Side-chain replacements in a minibinder against a Flexivirga acetyltransferase

A binder for this site on a GCN5 family N-acetyltransferase from Flexivirga has to cover nonpolar groups while accommodating the acidic side chains scattered among them. Burying hydrocarbon is generally favorable, whereas taking water away from a charge is costly unless a partner replaces it. The site is mostly helical, and the 70-residue binder addressed it with a loop and a sheet of β-strands. All structures and outcomes here came from a model's assessment of each variant's interface, and none was measured.

Target sequence: MPPMGAKTTIRRPTAAEIGELPALEVESYLSYADIGMSEVAVGNEPDVGFLSDAFYADNIRIALCDTDIAGFIEYRTLDETLYIAGVNVRPRFLGHRIGALLLEAAAELATARGLHRLSLTTFQDVPWNAPYYERLGWRTLAEEETSAGLLAIRARQRDAGYERWPRTTMVKDLSS

Starting binder sequence: MIDLEELKKMALEVYEKHKDEEAFQSGFLILIETEKGVLAVQLMKGILYASFRPADPDYPSVEVKIDINN

Co-folded model of the target and the binder:
Amino acid sequence: MPPMGAKTTIRRPTAAEIGELPALEVESYLSYADIGMSEVAVGNEPDVGFLSDAFYADNIRIALCDTDIAGFIEYRTLDETLYIAGVNVRPRFLGHRIGALLLEAAAELATARGLHRLSLTTFQDVPWNAPYYERLGWRTLAEEETSAGLLAIRARQRDAGYERWPRTTMVKDLSS
Amino acid sequence: MIDLEELKKMALEVYEKHKDEEAFQSGFLILIETEKGVLAVQLMKGILYASFRPADPDYPSVEVKIDINN
């Protein structure tokens, strides 16, 4: 739990701060081993250009507690939604609403970009995935409701072997 | 604008500069802005990954992998 009086700041990272995000992402995935999903916990080969590209496209925000990066969120515009590519929280900050704050900041950004919907893909049955997003007001899309861009993401995830565990596409409609 | 041999040279220079740093050995991503573009370098499991994105958007990014252990 962050200390009482600690302020969580959501902002764009500096170039130097990008450097530690790969390790933070790895840390955030370690919990998958605890539920028998060790392949997910190990992760994939680095896509070294991905974070750099996202940084320069203004598609990353970090959550800071004091001077510590507690988590980060990656996104991009996809099919008239703000697609959440990743939400990563450092384990010692779990239970402190860091993910929710990052998602709230993404909703504000989507509105500023003239978008009315957030989207993501996630594991259907993992407690900190679809069930978590459902508690935050997200809903599952049926395949026939799913846009071409989101279907393409699902296809790439299937080709990468993630189909071993059921996945779903979720959206959250934004009030404006 | 940057060819593969030039990118390999740049990546190896970054490796030599940072190889003794614990953070780099654990996957810390190095971003370097230059007049010609942005270099990103990361070391994971003995493989050095590098990407260069030219400043001129009409030119494509170039990427390499280098097995540091040969």
């Amino acid at each position: 739990m962050p200390p009482m009086g600690a302020k969580t700041t959501i902002r764009r990272p500096t170039a130097a701060e990008i450097g530690e995000l790969p390790a933070l992402e790895v840390e955030s995935y370690l919990s998958y081993a605890d539920i028998g999903m060790s392949e997910v916990a190990v992760g994939n080969e680095p896509d070294v250009g991905f974070l750099s590209d996202a940084f320069y496209a203004d598609n990353i925000r970090i959550a800071l507690c004091d001077t510590d990066i507690a988590g980060f969120i990656e996104y991009r515009t996809l099919d008239e939604t703000l697609y959440i590519a990743g939400v990563n929280v450092r384990p010692r900050f779990l239970g402190h609403r860091i993910g929710a704050l990052l998602l709230e900041a993404a909703a504000e950004l989507a509105t500023a970009r003239g978008l009315h919907r957030l989207s993501l893909t996630t594991f259907q049955d993992v407690p900190w995935n679809a069930p978590y997003y459902e508690r935050l007001g997200w809903r599952t899309l049926a395949e026939e409701e799913t846009s071409a861009g989101l279907l393409a993401i699902r296809a790439r995830q299937r080709d990468a072997g993630y189909e071993r565990w059921p996945r779903t596409t979720m959206v959250k409609d934004l009030s404006s | 604008m940057i060819d593969l041999e030039e990118l390999k040279k740049m990546a190896l220079e970054v490796y030599e500069k940072h190889k003794d740093e614990e953070a780099f050995q654990s996957g810390f991503l190095i971003l370097i802005e230059t007049e010609k573009g942005v270099l990103a370098v990361q070391l994971m499991k003995g493989i050095l990954y590098a990407s260069f994105r030219p400043a001129d958007p009409d030119y494509p990014s170039v990427e390499v992998k280098i097995d540091i252990n040969n």

Every replacement was made in the binder, on the background of the current lead, which at first was the starting design.

In trial 1, leucine 31 was changed to glutamine, and predicted binding was essentially unchanged. Leu31, on the binder's first strand, had rested against Ile18 and Ser52 of the target. Glutamine lost the Ile18 contact but stayed against Ser52 and formed a hydrogen bond with it. The new polar interaction may have roughly repaid the lost hydrophobic one. The lead kept its leucine.

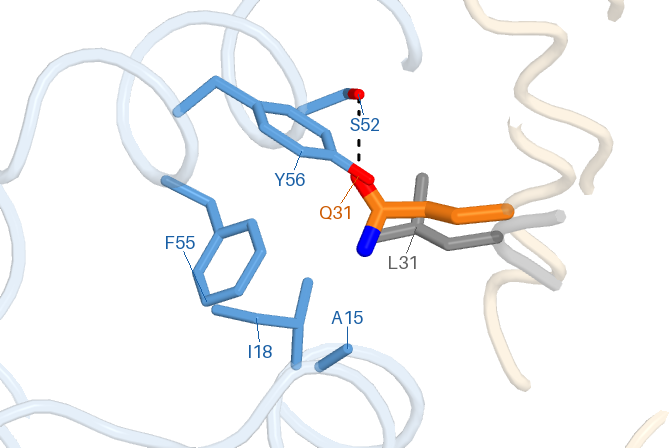
Binder leucine 31 (gray, old side chain) to glutamine (orange, new side chain), with target Ala15, Ile18, Ser52, Phe55 and Tyr56 in blue. Dashes in these pictures mark polar contacts in a single prediction; some don't hold up in repeat predictions, and the text doesn't count them.

Trial 2 changed alanine 40 to tyrosine and gave a far poorer predicted binder. Ala40, on the second strand, had only grazed target Val48 and Ser52. The model could not place the variant on the target with confidence, so no new contacts could be read. A methyl group already within reach of the target probably left too little room for a phenol ring. Alanine was retained.

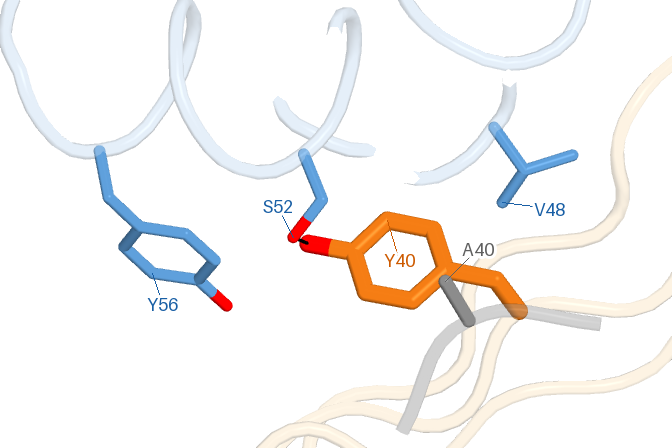
Binder alanine 40 to tyrosine, shown with target Val48, Ser52 and Tyr56.

Trial 3 combined isoleucine 30 to leucine with glutamate 63 to lysine, and the pair came out ahead in the prediction. Position 30, on the first strand, had no consistent contact with the target before or after. On the fourth strand, Glu63 had held its negative charge close to that of target Asp47, and Lys63 formed a salt bridge with the same residue. Turning repulsion into attraction is the likelier explanation, although neither replacement was tested alone. Both were carried forward in the new lead.

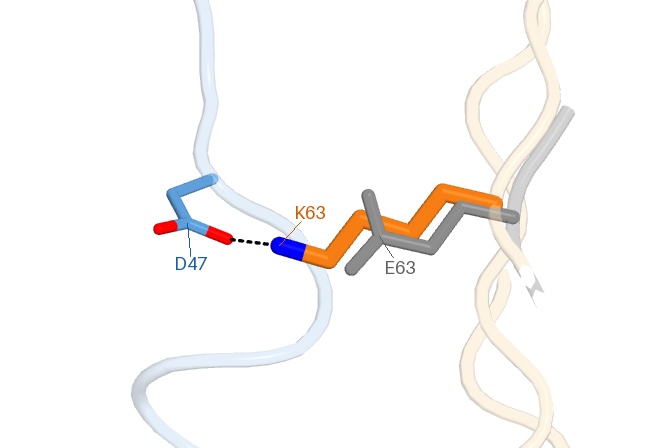
Binder glutamate 63 to lysine, shown with target Asp47.

Replacing leucine 29 with isoleucine in trial 4 was predicted to be very harmful. Leu29, in the binder's loop, had made a backbone-to-backbone hydrogen bond with target Gly19 and had nestled against Gly19, Pro22 and Leu51. Isoleucine preserved the hydrogen bond and the Pro22 and Leu51 contacts, but exchanged packing against Gly19 for target Val48, which binder Gln42 now also reached. These modest shifts do not fully explain so large a loss. Isoleucine branches at the β-carbon, next to the backbone, and that may have spoiled the close approach that a glycine on a helix allows. Leu29 stayed.

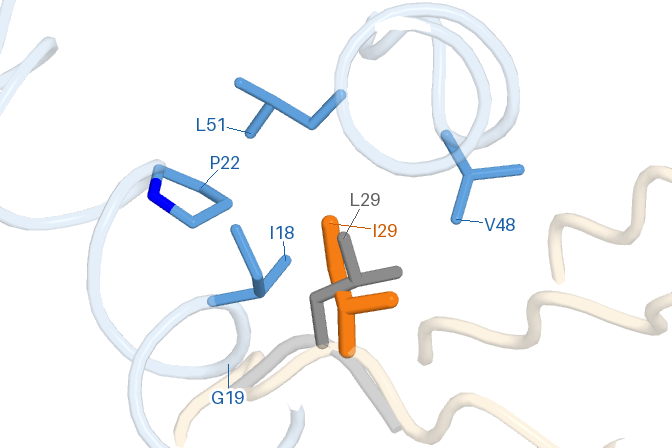
Binder leucine 29 to isoleucine, shown with target Ile18, Gly19, Pro22, Val48 and Leu51.

In trial 5, leucine 31 became lysine, and the variant was predicted to bind much worse. No reliable bound arrangement emerged to compare with leucine's contacts at target Ile18 and Ser52. Since neutral glutamine had been tolerated here, polarity alone was an unlikely cause. More plausibly, the longer side chain brought a positive charge into a sheltered spot with no acidic partner. The replacement was dropped.

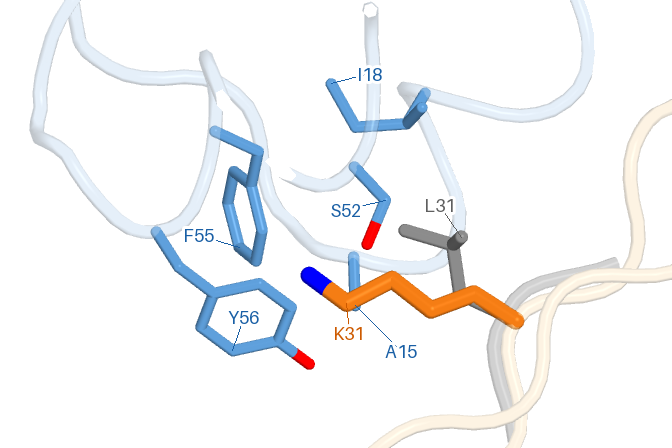
Binder leucine 31 to lysine, overlaid on the earlier design's pose, with target Ala15, Ile18, Ser52, Phe55 and Tyr56.

Trial 6, phenylalanine 28 to glutamine, came out behind in the prediction. The ring of Phe28, in the binder's loop, had lain over target Gly19 and Glu20. Glutamine touched only Gly19, and the neighboring binder residue Leu29 lost its own packing against that glycine. A flat ring can cover the helix backbone exposed at a glycine, and a flexible amide probably did so less well while giving the loop less support. Phenylalanine remained in the lead.

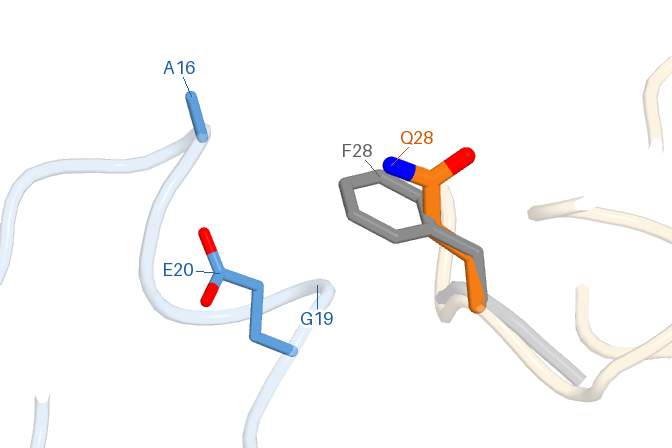
Binder phenylalanine 28 to glutamine, shown with target Ala16, Gly19 and Glu20.

Trial 7 changed leucine 29 to threonine, which made a much poorer predicted binder. The position of the variant on the target was too uncertain to define contacts. Threonine shares isoleucine's β-branch and is also shorter and more polar, so it was presumably ill suited to leucine's place against target Gly19, Pro22 and Leu51. It was not kept.

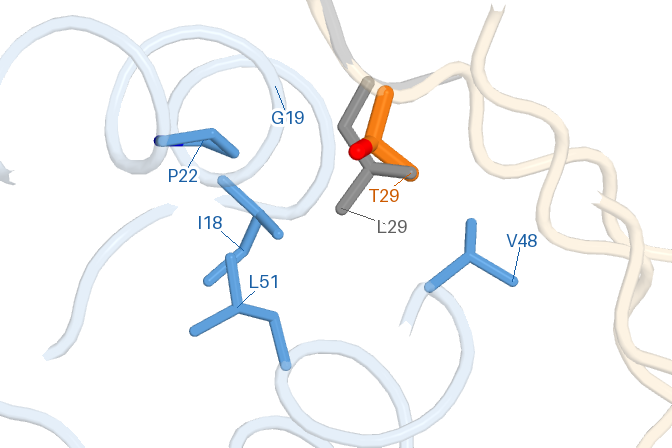
Binder leucine 29 to threonine, shown with target Ile18, Gly19, Pro22, Val48 and Leu51.

With valine 41 changed to phenylalanine in trial 8, the design was predicted to bind worse. Both side chains at this second-strand position had only marginal contact with target Val48. Elsewhere, binder Phe28 lost touch with target Glu20, and binder Gln42 with target Pro46. Adjacent residues on a strand point to opposite faces, so the ring may have been directed mainly into the binder, disturbing the interface indirectly. The lead was unchanged.

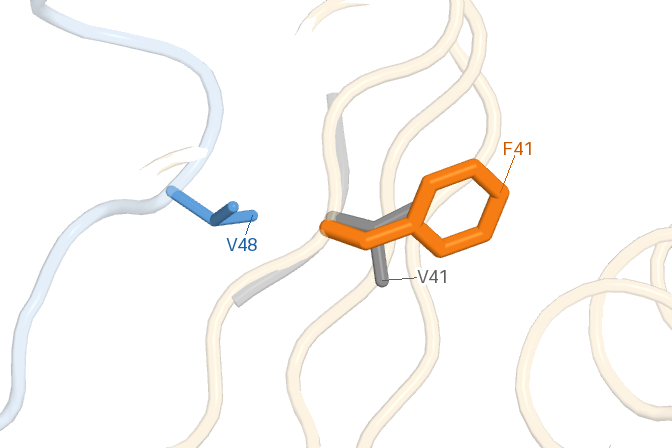
Binder valine 41 to phenylalanine, shown with target Val48.

In trial 9, arginine 53 to tryptophan fell far behind the current lead in the prediction. Arg53, on the binder's third strand, had lain against target Asp53 and formed a salt bridge with it. The tryptophan variant could not be positioned reliably. An indole cannot balance the aspartate's charge, and its rigid bulk may also have fitted badly, but the trial did not separate these effects. Arginine was retained.

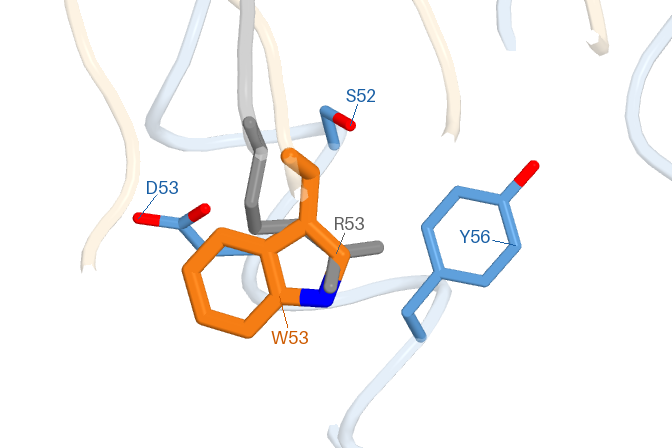
Binder arginine 53 to tryptophan, shown with target Ser52, Asp53 and Tyr56.

Trial 10 paired phenylalanine 28 to serine with tyrosine 49 to lysine, and together they were predicted to be strongly harmful. Ser28 only brushed target Gly19, where the ring had covered Gly19 and Glu20. Tyr49, on the third strand, had spread across target Glu45, Pro46 and Val48, whereas lysine offered just a salt bridge to Glu45. Binder Leu29 also lost its packing against Gly19, and binder Gln42 and Met44 left Pro46, with Gln42 gaining Val48. The new ion pair apparently could not make up for so much lost packing, though the blame cannot be divided between the replacements. Neither was kept.

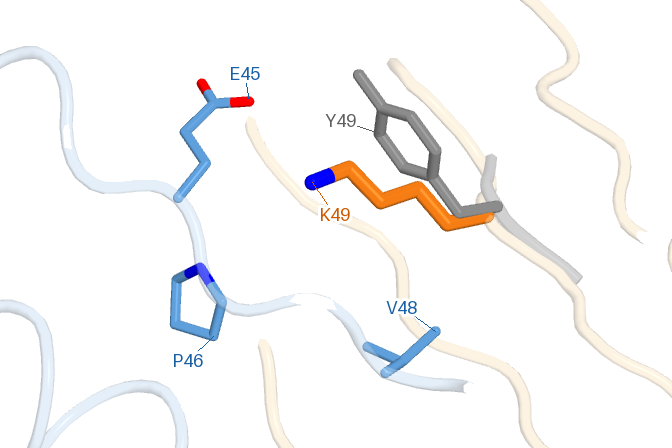
Binder tyrosine 49 to lysine, shown with target Glu45, Pro46 and Val48.

Changing glutamate 33 to valine in trial 11 produced a poorer predicted binder. Glu33, on the first strand, had leaned on target Tyr56 and hydrogen bonded to it. Valine touched target Phe55 instead. In addition, binder Gln42 and Ser51 gained contact with target Val48, and the backbone of binder Ala55 hydrogen bonded to Tyr56. That these gains fell short suggests that the glutamate's pairing with the tyrosine was worth more than extra incidental contact. Glu33 stayed.

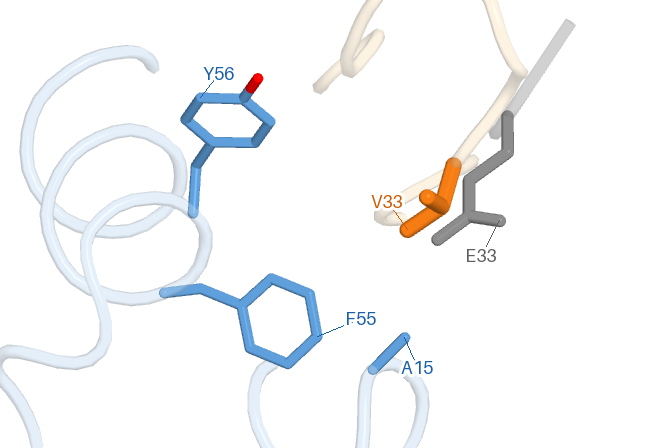
Binder glutamate 33 to valine, shown with target Ala15, Phe55 and Tyr56.

Trial 12 changed leucine 29 to valine, and the variant was predicted to bind far worse. The model found no dependable placement for it. Valine is wholly nonpolar, so the hydroxyl of threonine was not needed to explain the earlier loss at this position. Isoleucine, threonine and valine all branch at the β-carbon, which points to shape as the common difficulty beside target Gly19. Leucine was again retained.

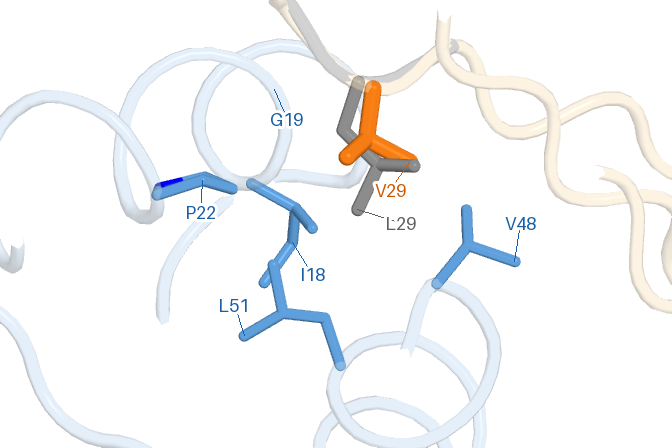
Binder leucine 29 to valine, shown with target Ile18, Gly19, Pro22, Val48 and Leu51.

In trial 13, leucine 29 to glutamate together with glutamine 42 to glycine came out far behind in the prediction. The bound arrangement was too uncertain to interpret. Glutamate has no β-branch, but it would bring a charge against nonpolar target Pro22 and Leu51. Glycine removed the side chain that had met target Pro46 and could also have loosened the second strand. Either might have been responsible, and both were discarded.

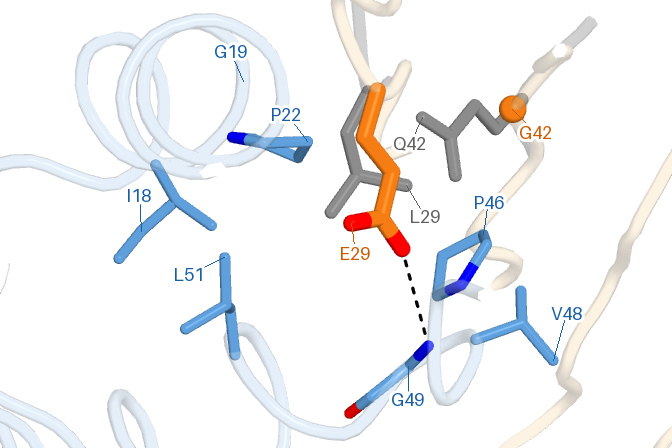
Binder leucine 29 to glutamate and glutamine 42 to glycine, shown with target Ile18, Gly19, Pro22, Pro46, Val48 and Leu51.

Trial 14 combined leucine 29 to isoleucine with tyrosine 49 to tryptophan and yielded a much poorer predicted binder. No trustworthy complex was obtained, so it was unclear whether the larger ring could take over tyrosine's contacts with target Glu45, Pro46 and Val48. Isoleucine alone had already caused a large predicted loss, and the result showed only that tryptophan did not rescue it. The lead stood.

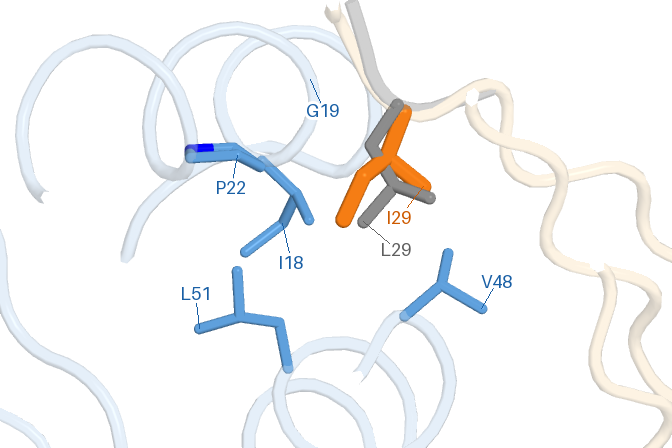
Binder leucine 29 to isoleucine, shown with target Ile18, Gly19, Pro22, Val48 and Leu51.

Lysine 65 to arginine, in trial 15, was predicted to be harmless but brought no clear gain. Either side chain reached from the binder's fourth strand to form a salt bridge with target Glu45. The positive charge appeared to matter more than the shape of the group carrying it. The lead kept lysine.

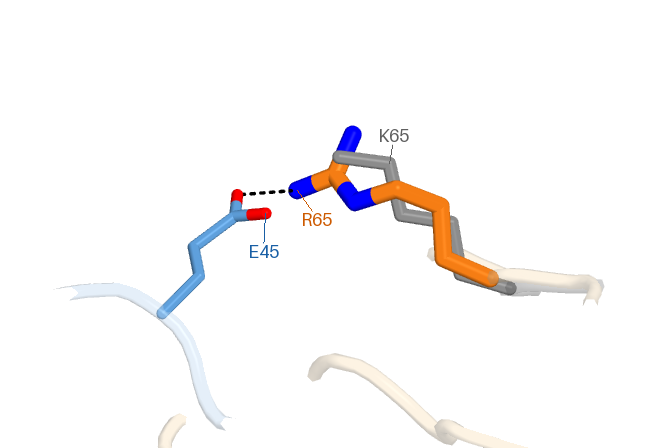
Binder lysine 65 to arginine, shown with target Glu45.

In trial 16, glutamine 42 was changed to methionine, giving a far better predicted binder. Gln42, on the second strand, had touched target Pro46, whereas methionine settled against target Pro22 and Val48. Nearby, binder Met44 gained contact with target Pro22 and Val26, while binder Phe28 let go of Glu20 and binder Tyr49 of Pro46. A flexible, nonpolar side chain probably suited the space between Pro22 and Val48 better than an amide, joining Leu29 and Met44 in a continuous hydrophobic patch. Merely reaching Val48 was unlikely to be the reason, because glutamine had done so in several poorer variants. This design became the lead.

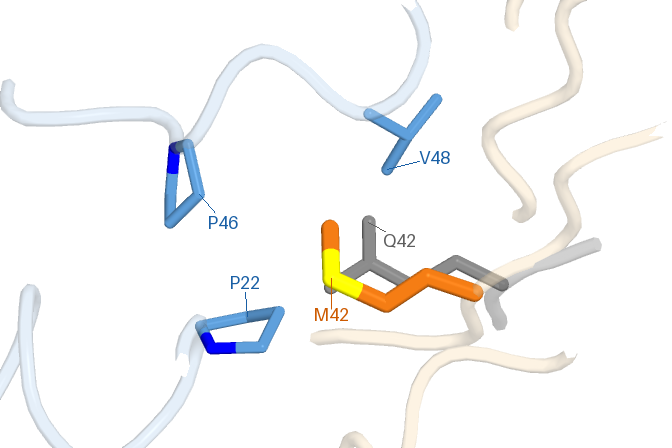
Binder glutamine 42 to methionine, shown with target Pro22, Pro46 and Val48.

The best design overall thus carried isoleucine 30 to leucine, glutamate 63 to lysine and glutamine 42 to methionine. It was predicted to bind far better than the starting design, and its interface was modelled with confidence.

Final binder sequence: MIDLEELKKMALEVYEKHKDEEAFQSGFLLLIETEKGVLAVMLMKGILYASFRPADPDYPSVKVKIDINN

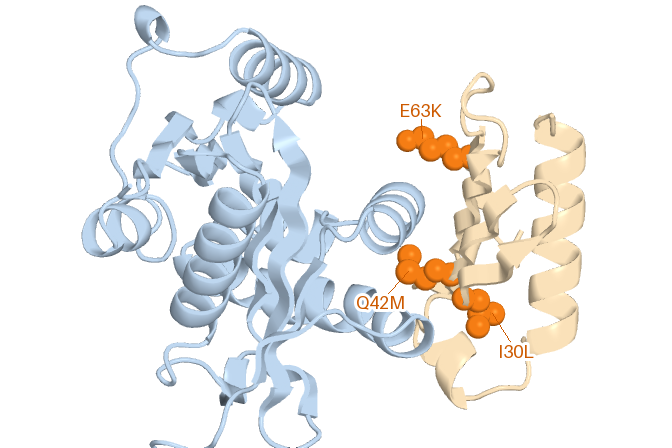
The whole final complex, with the target in pale blue, the binder in pale orange and the side chains that differ from the start as orange spheres.

For this target, the predictions favored close-fitting nonpolar side chains over Gly19, Pro22, Val26, Val48 and Leu51. On the binder, that meant leucine at 29, with its backbone bonded to target Gly19, an aromatic ring at 28, and methionine at 42 alongside Met44. Small alanine suited position 40, and leucine or neutral glutamine suited 31. Tyr49 lay over target Glu45 and Val48 in the best design, although it was never replaced alone.

Around this patch, the predictions favored matched polar partners: binder Glu33 for target Tyr56, binder Arg53 for target Asp53, and lysine or arginine at 65 for target Glu45. Lysine at 63 was probably preferable to an acid near target Asp47, although its salt bridge was not among the final modelled contacts. They disfavored β-branched residues at 29, lysine at 31, large rings at 40, 41 and 53, and giving up the ring at 28 or the hydrogen-bonding side chain at 33.